# Nanobody variants against a probable Fe(2+)-trafficking protein

The target was the probable Fe(2+)-trafficking protein of *Stutzerimonas stutzeri*.

Target sequence: MTRTVNCRKYNQELPGLERPPFPGQKGEDIYNNISRQAWDDWQKHQTMLINERRLNMMNAEDRKFLQGEMDKFFSGEDYAKAEGYVPPSE

Starting nanobody, numbered sequentially along the chain: QVQLVESGGGMVQPGGSLRLSCAASGFLLSFSWNSWVRRAPGKGPEWVSTIGQIPKIINYADSVKGRFTISRDNAKNTLYLQMNSLKPEDTALYYCAAVGLFEEEPHWGQGTQVTVSS

Predicted starting complex, target first:
């Protein structure tokens, strides 16, 4: 019953999101390729970044910073570290 | 198209309360960070409060903390600001704003006036 995706971050079939988290091609990419677990982990990481760096979401440069961090968070580079147990940064 | 419309402003005595609303059309507030910003006469914009997409990223300026409460009703696509214990210093034009992670510029309303005086 629960839809699954081949999660890009964890490189395995995991439950996916019920809908894209935002409109447009980037939202569809996440919907199709990022698991619920990876998305929830990103939400925690994003919250930490906003609070620790005191990001102003009305500021375009701060939004671009988060866009870049999201891409890094979901990149395949983190997958190799996850096999060797990579704890969350915060 | 994309539009934010504030309402609920008015004149109120010190110590009174008002609830501001910001109705969004053309996009979903839940896909964005939503903020209240105010501009007092002769002053620049002052950030008041922000509510995030998920889960509970809610922040307030120190000057309103404990008196103002931001909230959002996703089913009505409407942002709220409950303003209690109002002071003359809260007199300002109150704007709502929304911006998604991948948008170049925020969307702004035209503002609603709040006047607190005896």
């Amino acid at each position: 019953m629960t839809r699954t995706v081949n999660c890009r971050k964890y490189n395995q079939e995991l439950p996916g999101l019920e809908r894209p988290p935002f409109p447009g091609q980037k939202g569809e990419d996440i919907y199709n390729n990022i698991s619920r677990q990876a998305w929830d982990d990103w939400q925690k990481h994003q919250t930490m970044l906003i609070n620790e760096r005191r990001l102003n979401m009305m500021n375009a440069e701060d939004r671009k910073f988060l866009q870049g961090e999201m891409d890094k968070f979901f990149s395949g580079e983190d997958y190799a570290k996850a096999e060797g147990y990579v704890p969350p940064s915060e | 198209q994309v539009q934010l419309v504030e309402s609920g402003g008015g004149m109120v005595q010190p110590g009174g309360s008002l609830r501001l609303s910001c109705a969004a059309s053309g996009f979903l507030l839940s896909f964005s960070w939503n903020s209240w910003v105010r501009r007092a006469p002769g002053k620049g914009p002052e950030w008041v409060s922000t509510i995030g997409q998920i889960p509970k990223i809610i922040n307030y300026a120190d000057s309103v903390k404990g008196r103002f409460t931001i909230s959002r009703d996703n089913a009505k696509n409407t942002l709220y600001l409950q303003m209690n214990s109002l002071k003359p210093e809260d007199t300002a034009l109150y704007y709502c704003a929304a911006v998604g992670l991948f948008e170049e510029e925020p969307h702004w309303g035209q503002g609603t006036q709040v006047t607190v005086s005896s």

All structures and effects on binding were computed rather than measured, and they may be mistaken.

## CDR residues near target T47, M58 and P21

The first design carried I57L in CDR2, and predicted binding was essentially unchanged. Leucine lay against T47 on a target helix, just as isoleucine had, so this spot seemed to accept either branching pattern. Nanobody Q53 also gained a hydrogen bond to target Q43, with no evident benefit. The starting sequence remained the working design, the one on which further substitutions were made.

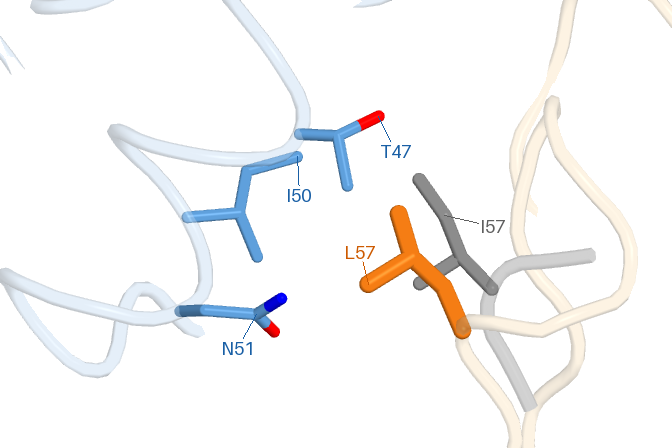
I57L near target T47, I50 and N51, with the old side chain in gray, the new one in orange and target residues in blue. These views use one predicted model apiece and draw its polar contacts as dashes; the text goes by what most predictions agree on, which may be fewer bonds.

V99I, in CDR3, lowered predicted affinity. Valine had rested against target M58 and R63, and with isoleucine the model could not place the nanobody reliably. Isoleucine is larger by just a methylene group, which suggested that there was little spare room here. Valine was kept.

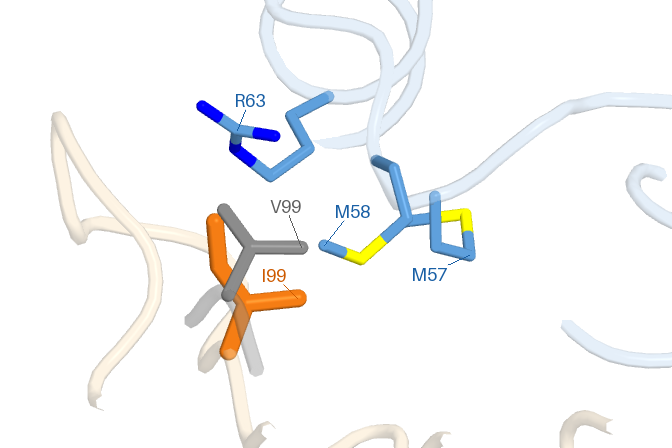
V99I beside target M57, M58 and R63.

With F31Y in CDR1, the modelled interaction was about as strong as before. Phenylalanine had only grazed the target loop at P21, F22 and P23. Tyrosine sat more firmly on P21, while nanobody Q53 gained packing and a hydrogen bond with target Q43. These added contacts brought no clear advantage, and the substitution was not carried forward.

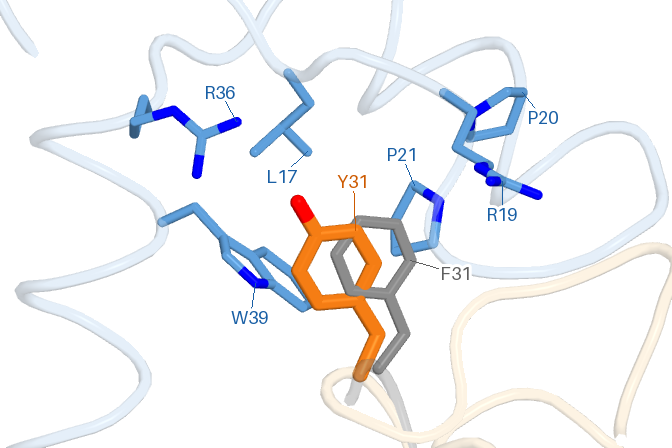
F31Y near target R19, P20, P21 and W39, with the old nanobody superimposed on the new pose.

The combination I57E+A97L+E103R reduced predicted binding. In the working design, I57 had touched target T47, A97 in CDR3 had touched target M58, and the backbone of E103 had formed a hydrogen bond with target R63. The variant gave no dependable complex to inspect. A charge at a packing position, extra bulk beside M58 or a new positive charge near R63 could each have been responsible. None of the three was kept.

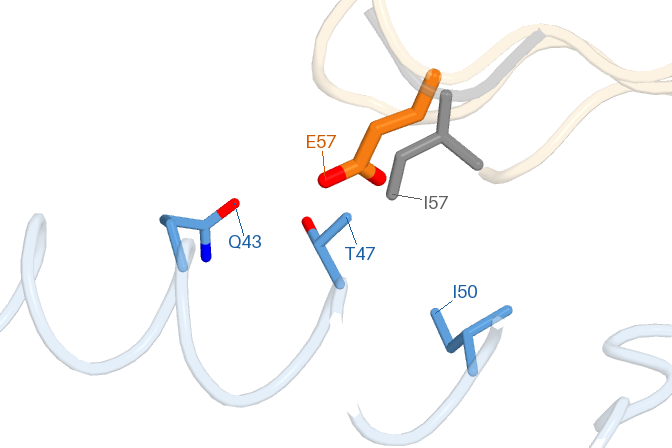
I57E near target Q43, T47 and I50, with the variant superimposed on the earlier design's pose.

V99R+F102E+P106M, all in CDR3, produced a large predicted loss. F102 had nestled among target F22, K26, Q67 and M70, while V99 and P106 had both met target M58. The binding mode now became uncertain. Glutamate would be a poor replacement for a ring lying against phenylalanine and methionine, and arginine at 99 would bring bulk and like charge toward target R63. The separate effects could not be untangled, and the design was dropped.

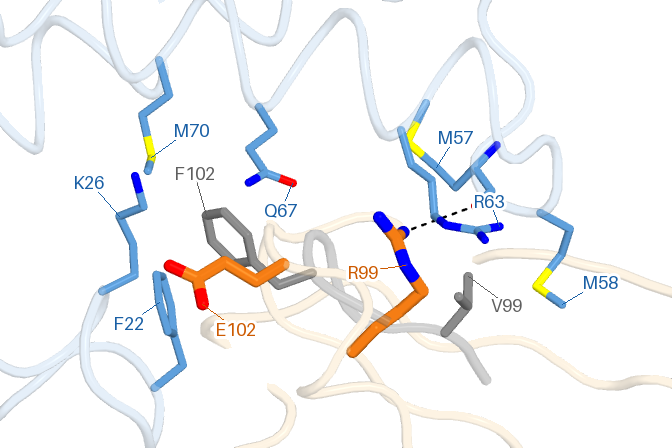
F102E and V99R among target F22, K26, M58, R63, Q67 and M70.

## CDR1, CDR2 and the target loop around R19

F31D+P55D+I57L improved predicted binding and became the working design. Where F31 had skimmed the target loop, D31 formed a salt bridge with target R19. Position 55 in CDR2 had no lasting contact as either proline or aspartate, and L57 preserved the packing on target T47. Since I57L alone had made little difference, the new pairing of opposite charges was a plausible explanation. However, F31D was not tested alone, and removing a proline can affect a loop without any direct contact.

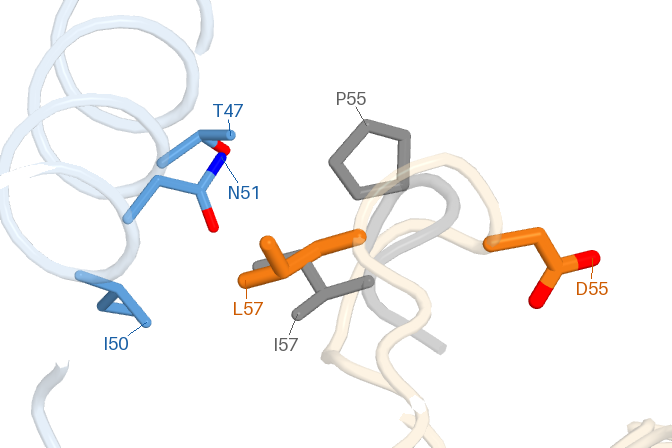
I57L and P55D, shown with target T47, I50 and N51.

Adding L28F in CDR1 left predicted affinity about where it was. Leucine had hardly reached target R19, whereas phenylalanine lay against it. Aromatic rings often associate with arginine, but this contact apparently added little to a residue already paired with nanobody D31. L28 stayed.

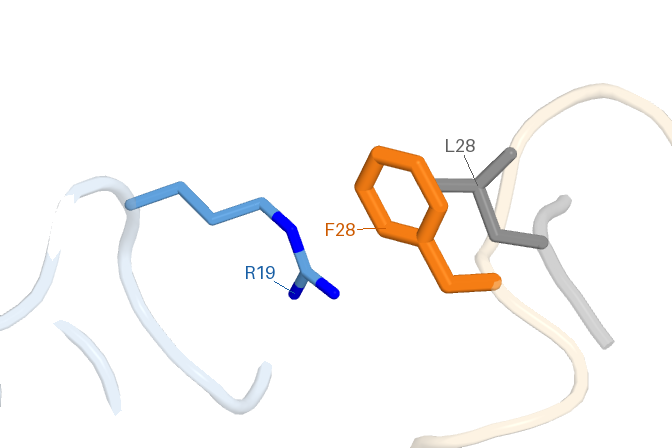
L28F next to target R19.

## CDR3 and CDR2 against the target helices

L101T, in CDR3, made the nanobody far less likely to bind, by the model. Leucine had fitted among target F22, R63, L66, Q67 and M70, with its backbone hydrogen-bonded to Q67. No trustworthy arrangement emerged for the variant. Threonine is shorter and more polar, and it probably could not cover this largely nonpolar patch. Leucine was retained.

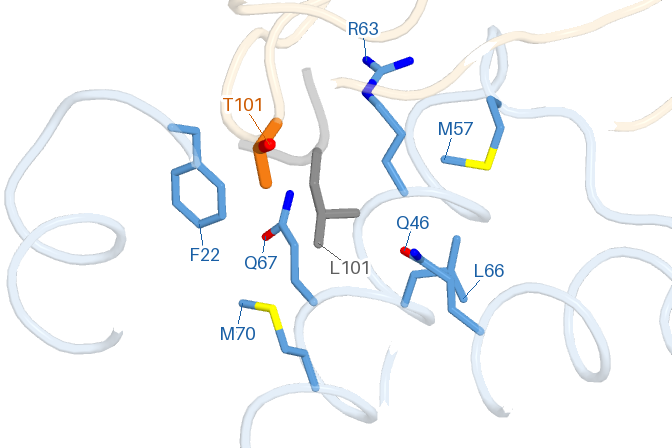
L101T surrounded by target F22, R63, L66, Q67 and M70.

The CDR2 substitution I54Y gave neither a clear predicted gain nor a loss. Isoleucine had made only light contact with target Q43. Tyrosine leaned on Q43 and reached target W39 with a hydrogen bond. The position evidently had room for a ring, but the contacts did not explain why the closer fit failed to help. The working design stayed as it was.

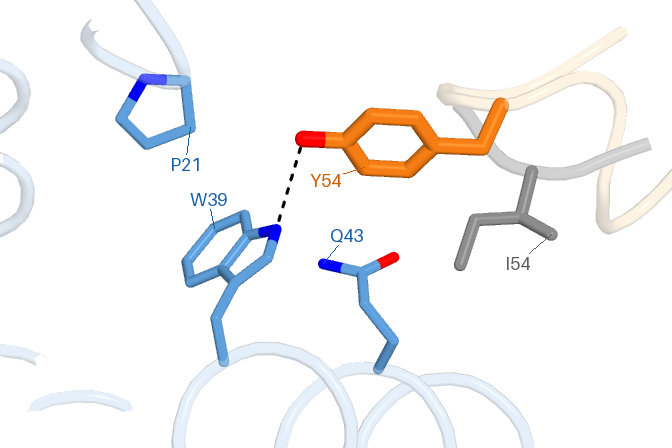
I54Y with target P21, W39 and Q43.

The modelled interaction got much weaker with L57Y+G100N+L101R. Beforehand, L57 had lain on target T47, G100 had brushed target R63, and L101 had occupied the patch around target L66. Afterward, the model could not settle on a complex. Arginine at 101 was a reasonable suspect, as it would put a positive charge into that patch, next to R63. The larger residue at 57 or the loss of glycine's backbone freedom might also have contributed. All three were discarded.

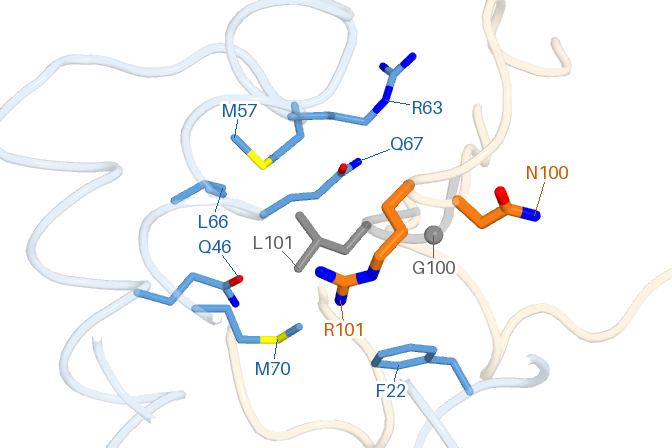
L101R and G100N near target F22, R63, L66, Q67 and M70.

V99W sharply reduced predicted binding and was set aside. In the working design, valine sat against target R63, and tryptophan left the nanobody without a well-defined position on the target. A large double ring probably could not fit where even isoleucine had been unfavorable.

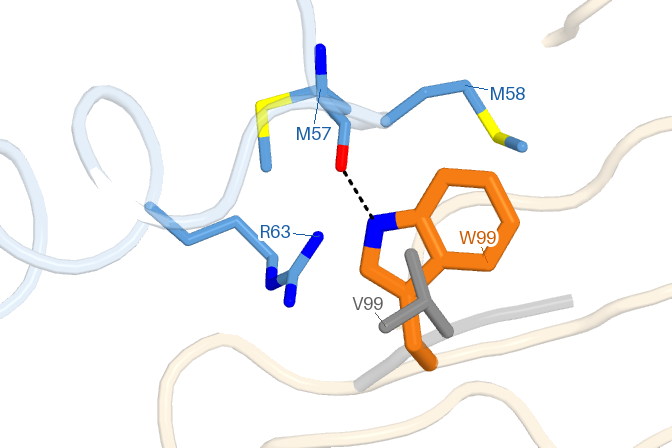
V99W beside target M57, M58 and R63.

Predicted affinity was also much lower with V99Y. Valine's compact contact with target R63 again gave way to an uncertain complex, despite a hydroxyl that could in principle bond to arginine. Taken together, isoleucine, tryptophan and tyrosine pointed to a size limit at position 99, and valine remained.

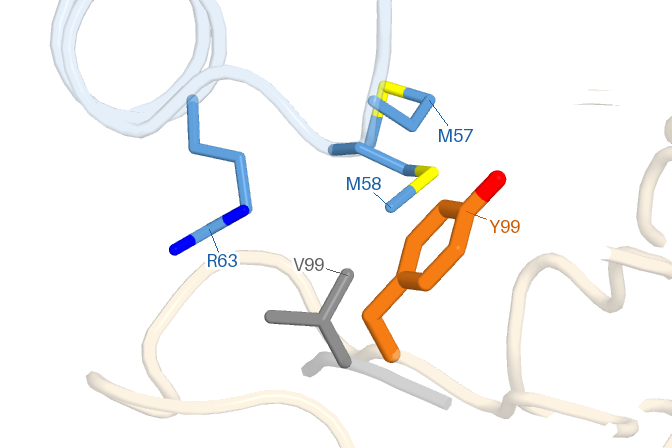
V99Y beside target M57, M58 and R63.

## CDR1 against target Q46, I50 and M57

W33Q caused a large predicted loss and was not kept. Tryptophan had covered target Q46 and I50 on a helix and M57 on a loop. The glutamine variant could not be placed with confidence. Its flexible, polar side chain was presumably a poor substitute for a flat ring against isoleucine and methionine.

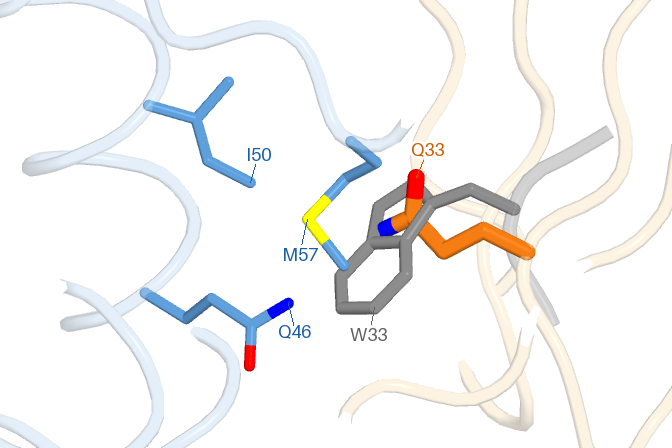
W33Q facing target Q46, I50 and M57.

W33F, at the same position, raised predicted affinity and entered the working design. Phenylalanine met the same target residues as tryptophan: Q46, I50 and M57. Elsewhere, target F22 gained contact with nanobody D31 and lost contact with nanobody L101. Read alongside W33Q, this suggested that the site favored a hydrophobic ring, and that the smaller one let the surrounding loops sit more comfortably.

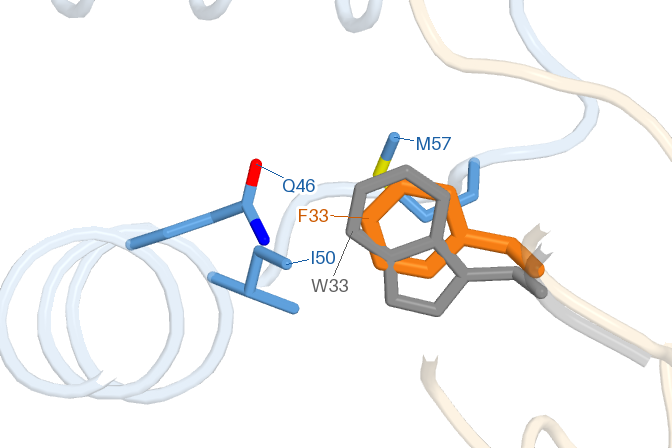
W33F facing target Q46, I50 and M57.

## Polar contacts around target R19 and Q43

Predicted binding was about the same after S30D in CDR1. Serine had been only marginally in touch with target R19, and aspartate was no different, forming no salt bridge. A negative charge merely in the neighborhood of this arginine did not appear to be enough. S30 was retained.

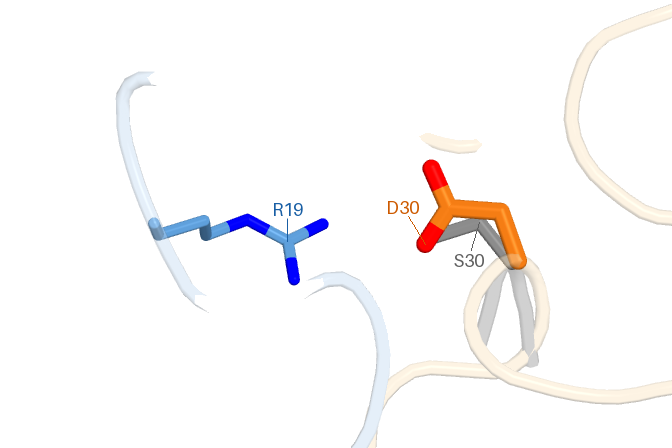
S30D near target R19.

Q53H, in CDR2, weakened the modelled interaction. Glutamine had made glancing contacts with target P21, F22, W39 and Q43. Histidine pressed against Q43 and hydrogen-bonded to it, but nanobody D31 lost its packing on target F22. The rigid ring may have gained its local contact at the expense of the fit along the neighboring target loop. The working design kept Q53.

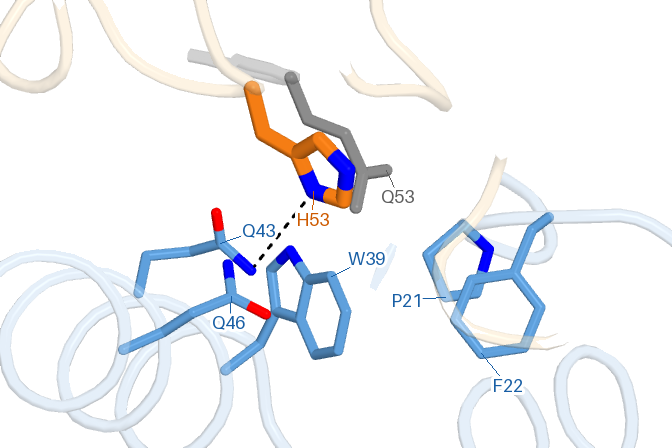
Q53H among target P21, F22, W39, Q43 and Q46.

I54N brought a predicted gain and was carried forward. Isoleucine had rested against target Q43, whereas asparagine formed a hydrogen bond with it. A small amide plausibly suited the glutamine's polar end better than a hydrocarbon did. Tyrosine here had bonded to target W39 without benefit in an earlier working design, so the partner and geometry of the bond probably mattered.

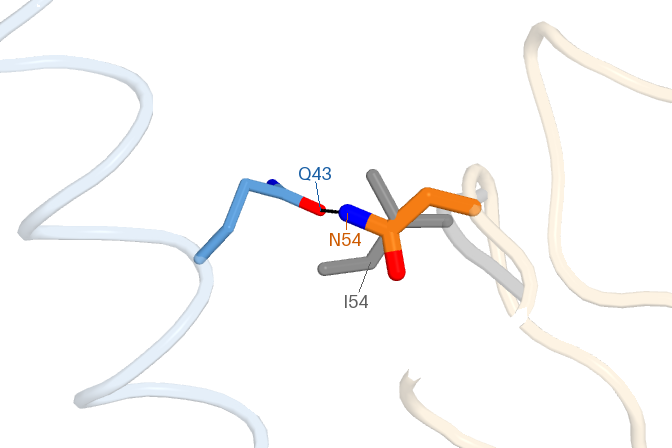
I54N next to target Q43.

With D31G, predicted affinity fell steeply. Aspartate had held the salt bridge to target R19 and lain against target F22 and P23, while glycine scarcely reached P21 and F22. Nanobody Q53 also lost its hydrogen bond to the backbone of target P21. This supported the view that D31 anchored the nanobody to the target loop, although the added flexibility of glycine might have played a part. Aspartate stayed.

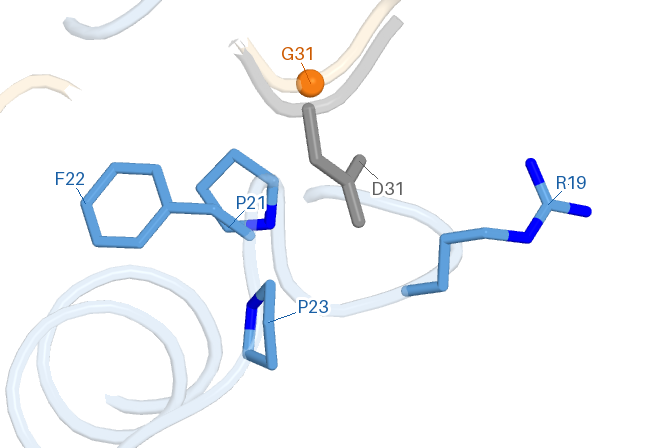
D31G beside target R19, P21, F22 and P23.

## The interface as a whole

The best design of the series carried F31D+W33F+I54N+P55D+I57L. Its predicted binding was greatly improved over the start, and its interface was modelled with confidence.

Final sequence: QVQLVESGGGMVQPGGSLRLSCAASGFLLSDSFNSWVRRAPGKGPEWVSTIGQNDKLINYADSVKGRFTISRDNAKNTLYLQMNSLKPEDTALYYCAAVGLFEEEPHWGQGTQVTVSS

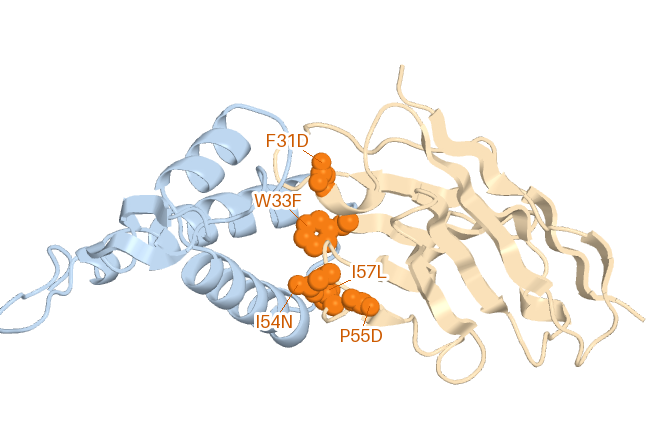
The final complex, with the target in pale blue, the nanobody in pale orange and the side chains that differ from the start as orange spheres.

In CDR3, the predictions favored closely fitted hydrophobic side chains. These were a compact valine at 99 against target R63, leucine at 101 against target R63, L66 and Q67, and phenylalanine at 102 against target F22 and M70, though F102 was changed only in combination. The loop's backbone supplied hydrogen bonds to target R63 and Q67. Nanobody S35, A97, P106 and W108 gathered around target M58, but none was varied alone.

In CDR1, the predictions favored aspartate at 31 to pair with target R19, and phenylalanine at 33 to cover target Q46, I50 and M57. In CDR2, they favored amides: glutamine at 53 for the backbone of target P21, and asparagine at 54 for target Q43. Either leucine or isoleucine served at 57 against target T47.

The predictions argued against enlarging position 99, putting polar residues at 33 or 101, placing histidine at 53, or removing the side chain at 31. Extra aromatic contact at 28 or 54 and extra charge at 30 were tolerated but brought no predicted gain.